Designing a nanobody against a Propionibacteriaceae methylase

Target methylase: MSRIIAGRAGGQRLTTPPGRLTRPTTDRVREGVFSALAAWNGTANEVPEVQLAGQAFCDLFAGSGAVALEAASRGATTVVAVDRDRCACNVMKDNSRTTRLRIEVSSQTVTAFLAQNHRVFDVVWFDPPYDLAADDMDSLILTACDGALAHNGLLVVERSRRSRDPRFPDGYESWNSRYGETVVYYAQRTGEPEVDAGREQQ

Starting nanobody: QVQLVESGGGLVQPGRSLRLSCAASGYISGGYIMAWYRQAPGKQRELVASILVGGLTYYADSVKGRFTISRDNGKNTVYLQMNSLKPEDTAVYYCNVRTRDYWGQGTQVTVSS

In silico complex, binder last:
Amino acid sequence: MSRIIAGRAGGQRLTTPPGRLTRPTTDRVREGVFSALAAWNGTANEVPEVQLAGQAFCDLFAGSGAVALEAASRGATTVVAVDRDRCACNVMKDNSRTTRLRIEVSSQTVTAFLAQNHRVFDVVWFDPPYDLAADDMDSLILTACDGALAHNGLLVVERSRRSRDPRFPDGYESWNSRYGETVVYYAQRTGEPEVDAGREQQ
Amino acid sequence: QVQLVESGGGLVQPGRSLRLSCAASGYISGGYIMAWYRQAPGKQRELVASILVGGLTYYADSVKGRFTISRDNGKNTVYLQMNSLKPEDTAVYYCNVRTRDYWGQGTQVTVSS
Repeated sequence: MSRIIAGRAGGQRLTTPPGRLTRPTTDRVREGVFSALAAWNGTANEVPEVQLAGQAFCDLFAGSGAVALEAASRGATTVVAVDRDRCACNVMKDNSRTTRLRIEVSSQTVTAFLAQNHRVFDVVWFDPPYDLAADDMDSLILTACDGALAHNGLLVVERSRRSRDPRFPDGYESWNSRYGETVVYYAQRTGEPEVDAGREQQ
Repeated sequence: QVQLVESGGGLVQPGRSLRLSCAASGYISGGYIMAWYRQAPGKQRELVASILVGGLTYYADSVKGRFTISRDNGKNTVYLQMNSLKPEDTAVYYCNVRTRDYWGQGTQVTVSS
């Protein structure tokens, strides 16, 4: 059983799609991460429904939409949720209606979404399936950081404790928190401009 | 600033192949999303293929299985291998660095019916 933890729709129950290849994010993990986001955003002392106000949020590999809907419940202004599974997308749309939380559901692969995306997000949540090849995961993370993550944005990567650490681009700092068998990595730019390796030729 | 120059277009019969090239000045391999777009007369420009940061590829459904995007980091060049060409593939093909909005001038591909 999944539910919205806090914010405008706190306590409302969510339907989950059957037959997922990845484990759903637990309430403990979601509470921990959204508390960390409020602290990172400087809004931890605000009521939950406004802690993400003004933020654009993207949930990659969204599943039932528990993360995306939690972001919307906590005041995120724009929420995009991406999953290729049509059943998961229908469940997300139903949960959006039931909770009265607006999210944009994108029914396509994360690869296709990132290949076509022109939007920039303050927070990108990345929770890929366990069977995603490590090199593909690295490519998607690098692509999200280049094409989807705001300059001062935060990437959140949810992994199993047994998985290899994700690789982040040069010029990023990262840290993590452990929640039992789950490790959540956070990554952001260090603030220094990227140096163009080719500028000396001109 | 990155400059993009496409080449390899031409007139071909249906079923034949062409290989498009996009040479980039100042391109840093693996650091940018590179894409091929096409625009047929009277139609909007459409995404054909992308090679993402780190090498993962994407293809539009209309070309999947027939076209292959690849990158040669040593030559600072991106390729589009186009096999089993159809009259519907007739278009101007553009190379693009998507996240930097750099575009080439385009190369014409004509598949005669």

The site spans two helical stretches of the target, T111 to Q116 and D136 to D146, and the loops that follow them. The binder rests on the helices through I33 in CDR1 and L52, V53, L56 and Y58 in CDR2. In CDR3, R98 hydrogen-bonds to the target backbone, while T99 and R100 engage target D146.

Numbering is sequential along each chain; every residue named here above 100 belongs to the target. All structures and outcomes are computed, so experiments could show something different.

1. What is T99I predicted to do to affinity? It lowers it. Binder T99 hydrogen-bonds to target D146, and isoleucine lacks the hydroxyl to do so. That may explain the drop, though the variant cannot be placed reliably on the target.

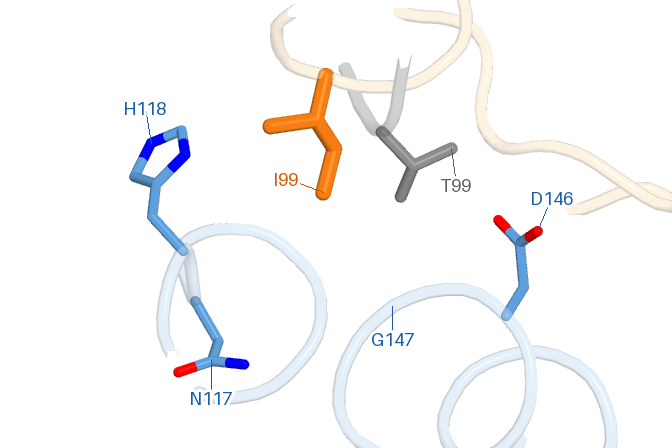
T99I laid onto the earlier pose near target D146, with the old side chain gray, the new one orange and target residues blue. Here and below, any dashes link polar atoms that lie close in one sampled model; some don't hold up in repeat predictions, and the text doesn't count them.

2. True or false: L52T/T57S is expected to favor binding. False; it strongly disfavors it. Binder L52 lies against target A115 and T143, while T57 only grazes T111. No dependable pose emerges. Losing leucine's nonpolar bulk is a plausible cause, but the swaps are not tested separately.

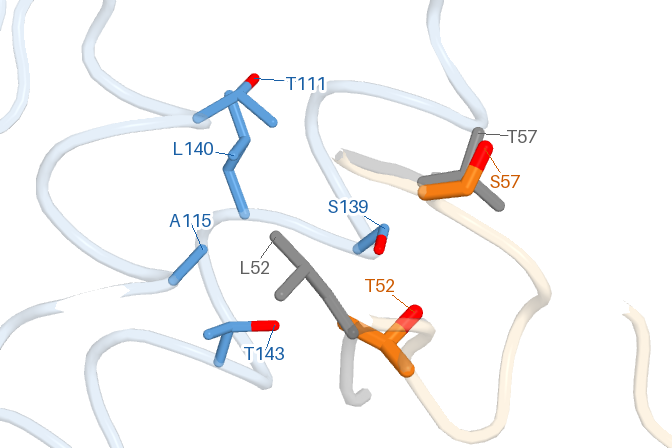
L52T/T57S laid onto the earlier pose beside target T111, A115 and T143.

3. Is L56S predicted to reinforce the interaction? No, it greatly undermines it. Binder L56 covers target D136, S139 and L140, with a backbone hydrogen bond to S139. The variant's position is uncertain; serine is probably too small and polar for this patch.

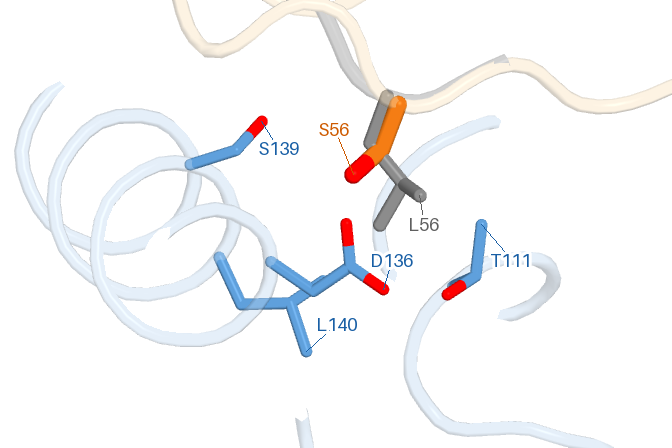
L56S laid onto the earlier pose beside target D136, S139 and L140.

4. Is the Y32H variant expected to bind worse than the running best? No, better. In CDR1, Y32 only brushes target D146, whereas histidine sits against it and forms a hydrogen bond. The smaller ring seems to put a donor within reach of the carboxylate. Y32H is carried forward.

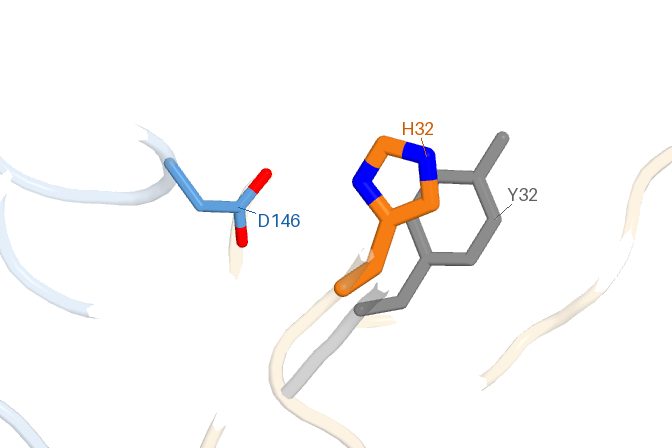
Y32H beside target D146.

5. What does I28M/L56V do to predicted affinity? It lowers it sharply. Binder I28, in CDR1, has no stable target contact, while L56 covers the patch around target L140. The new contacts are uncertain. Valine, like serine, may lack leucine's reach, although I28M could contribute.

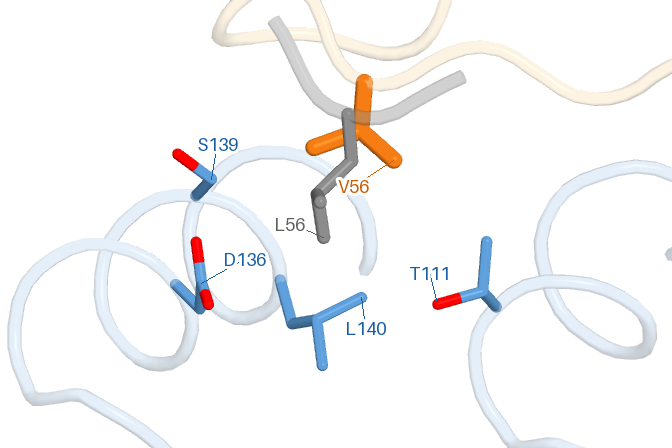
L56V beside target D136, S139 and L140.

6. True or false: G31S/L52H is predicted to favor binding. False; it disfavors it heavily. Binder G31 skims target D146, and L52 now touches T111, A115 and T143. The variant has no trustworthy pose. A polar ring may fit poorly among those methyl groups, but G31S may share the blame.

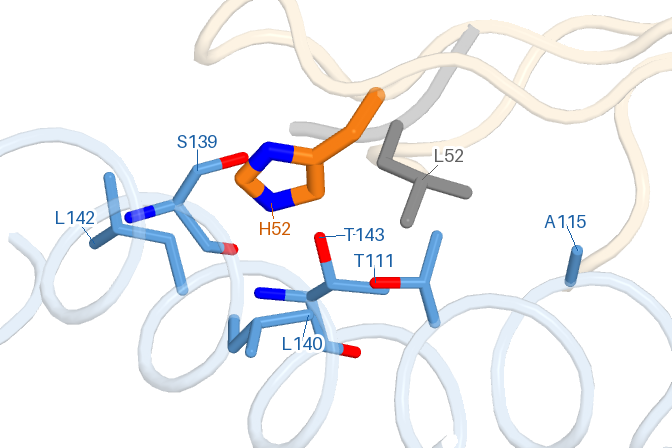
L52H laid onto the earlier pose among target T111, A115 and T143.

7. Is R100Y likely to reinforce the modelled interaction? Yes. Binder R100 forms a salt bridge with target D146 in the starting design but has no lasting contact in the running best. Tyrosine has none either, and the binder loses the L56 backbone bond to S139 and an R98 contact with Q116. The contacts do not explain the gain. R100Y is carried forward.

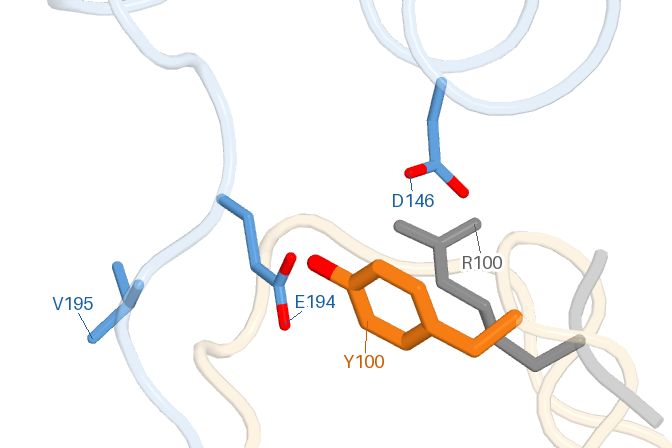
R100Y with target D146, E194 and V195.

8. Is the G26Y variant predicted to bind worse than the running best? No, they are comparable. Neither glycine nor tyrosine at this CDR1 position holds a contact with the target, so the ring appears to add little. The swap is not kept.

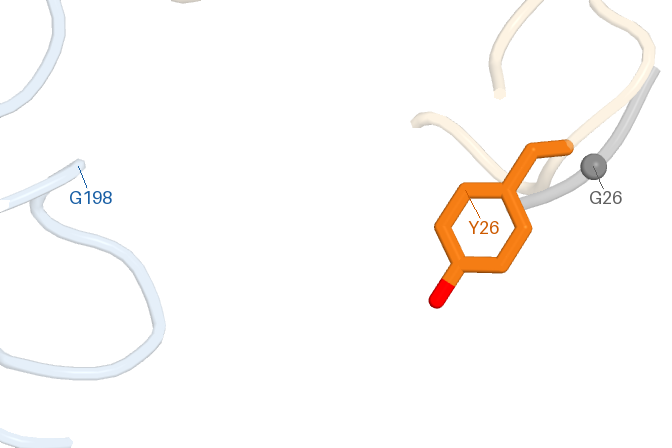
G26Y with target G198.

9. What does Y27I/G54Y do to computed affinity? It cuts it severely. Binder Y27 in CDR1 only grazes target D196, as G54 in CDR2 does S139. These faint contacts do not explain the loss, and the variant cannot be placed with confidence. Either swap might disturb its loop's shape.

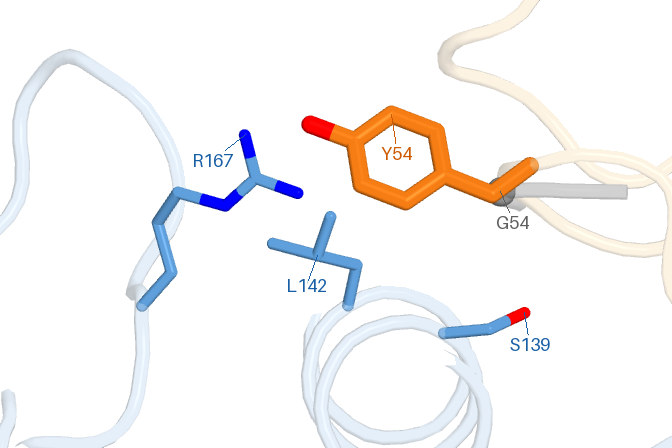
G54Y near target S139, L142 and R167.

10. True or false: G54L is expected to favor binding. False; binding is about unchanged. Leucine adds packing against target D138, S139 and L142 without a net benefit, so the swap is not kept. Position 54 evidently need not be glycine.

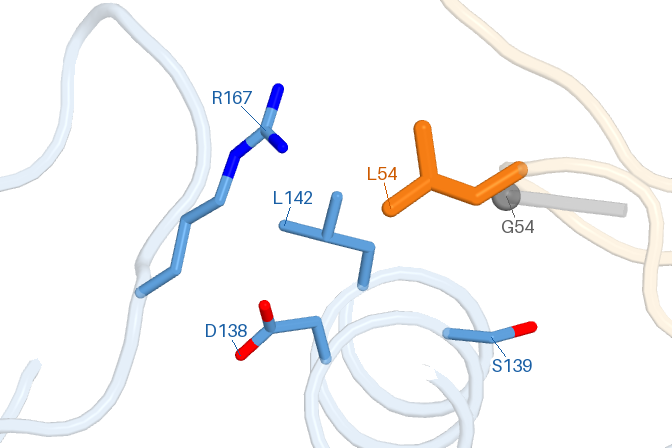
G54L beside target D138, S139 and L142.

11. Is L52Q/V53P predicted to reinforce the interaction? No, it weakens it greatly. Binder L52 meets target A115 and T143; V53 lies against L142, T143 and D146, and its backbone hydrogen-bonds to S139 and T143. No reliable pose remains. Glutamine adds polarity and proline removes a backbone NH, and either could disrupt this fit.

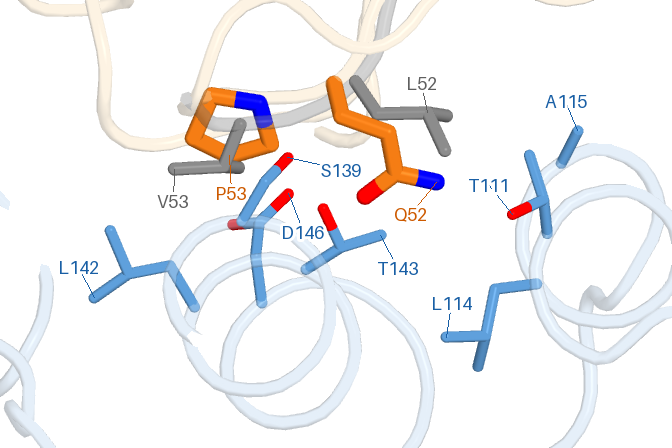
L52Q/V53P laid onto the earlier pose near target A115, S139, L142 and T143.

12. Is the V53A variant expected to bind worse than the running best? Yes, worse. Alanine touches target S139, L142 and T143 and keeps the backbone bond to T143, but loses the bond to S139 and the contact with D146. Binder H32 also loses its hydrogen bond to D146. Valine's branches may help seat both loops.

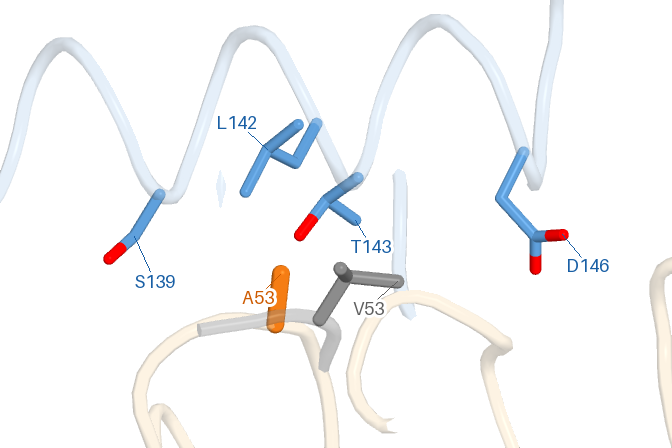
V53A beside target S139, L142, T143 and D146.

13. What does V53K do to predicted affinity? It lowers it steeply. Lysine keeps valine's packing partners and the bond to target T143, but not the bond to S139. Binder L47, G54 and R98 gain contacts, while H32 lets go of D146 and I33 of T143. The long, charged side chain seems to shift the binder at CDR1's expense.

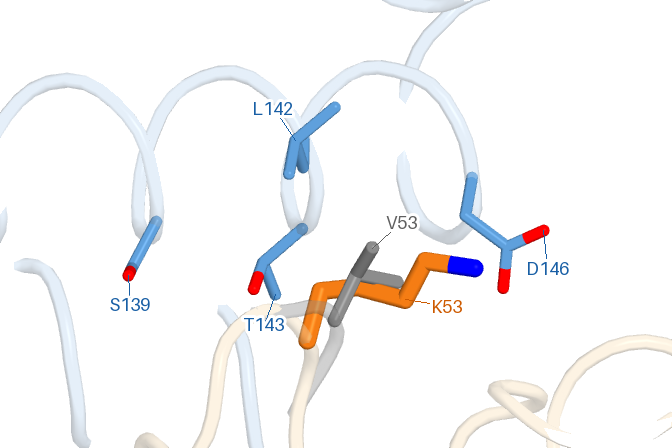
V53K beside target S139, L142, T143 and D146.

14. True or false: R98H/T99Y is predicted to favor binding. True. Binder R98 hydrogen-bonds to the backbone of target L114, A115 and N117. Histidine keeps the N117 bond, rests on Q116 and H118, and adds a backbone bond to H118. Y99 trades threonine's bond to D146 for bonds to N117 and the backbone of N117 and A148, while lying across both target loops and D146. Binder I33 also gains packing on D146. Tyrosine's reach plausibly helps, but the gain belongs to the pair, and both are carried forward.

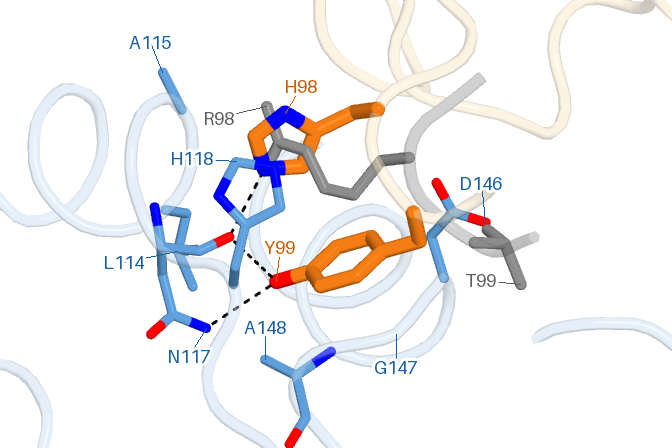
R98H/T99Y among target N117, H118, D146, G147 and A148.

15. Is Y99F/Y100I likely to reinforce the modelled interaction? No, it undermines it. Phenylalanine still touches target H118, G147 and A148 but makes none of Y99's hydrogen bonds. Binder position 100 loses only a glancing contact with D146. The missing hydroxyl at 99 is the likelier cause, though neither swap is isolated.

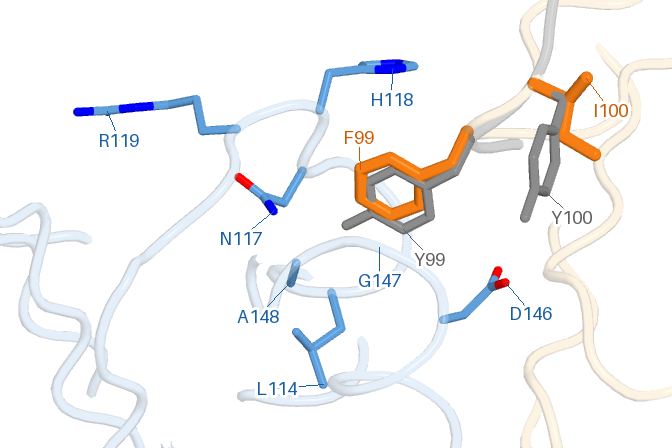
Y99F/Y100I near target N117, H118, D146 and A148.

16. Is the S29Y/I33Q variant predicted to bind worse than the running best? No, they are about equal. Binder position 29 stays without a steady partner. Q33 keeps the backbone bond to target D146 and exchanges isoleucine's packing on T143 and D146 for hydrogen bonds to the backbone of L114 and A115, perhaps an even trade. Neither swap is kept.

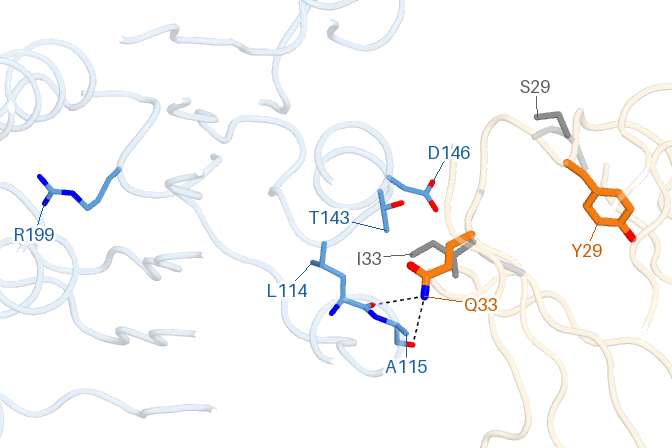
S29Y/I33Q with target L114, A115, T143 and D146.

The overall best carries Y32H/R98H/T99Y/R100Y. It has a confidently modelled interface and is predicted to bind far better than the start.

Final nanobody: QVQLVESGGGLVQPGRSLRLSCAASGYISGGHIMAWYRQAPGKQRELVASILVGGLTYYADSVKGRFTISRDNGKNTVYLQMNSLKPEDTAVYYCNVHYYDYWGQGTQVTVSS

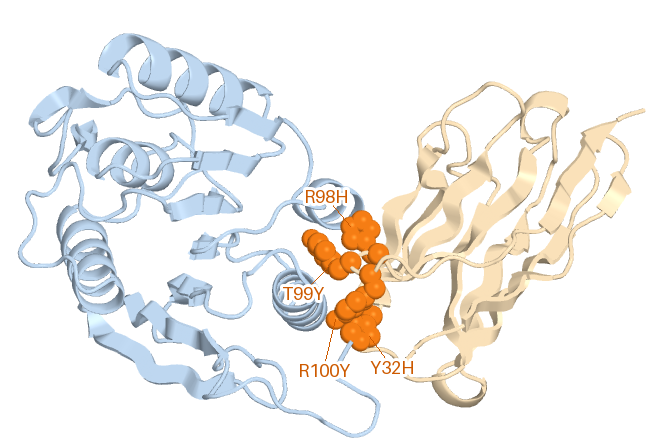
The final complex, with the target pale blue, the binder pale orange and side chains that differ from the start as orange spheres.

Against this target's helices, the predictions favor a nonpolar CDR2 face, with leucine at binder positions 52 and 56 and valine at 53. Y58 also packs there but is untested. Around target D146 and the loops, they favor rings that can hydrogen-bond: histidine at 32, and histidine at 98 paired with tyrosine at 99. They also prefer tyrosine to arginine at 100, for unclear reasons. Position 33 appears to accept either packing or hydrogen bonding, while extra bulk at 26 or leucine at 54 brings no gain.

The predictions argue against shrinking or charging V53 and against serine at 56. Less directly, from paired swaps, they warn against polar residues at 52, valine at 56 and removing the hydroxyl of Y99.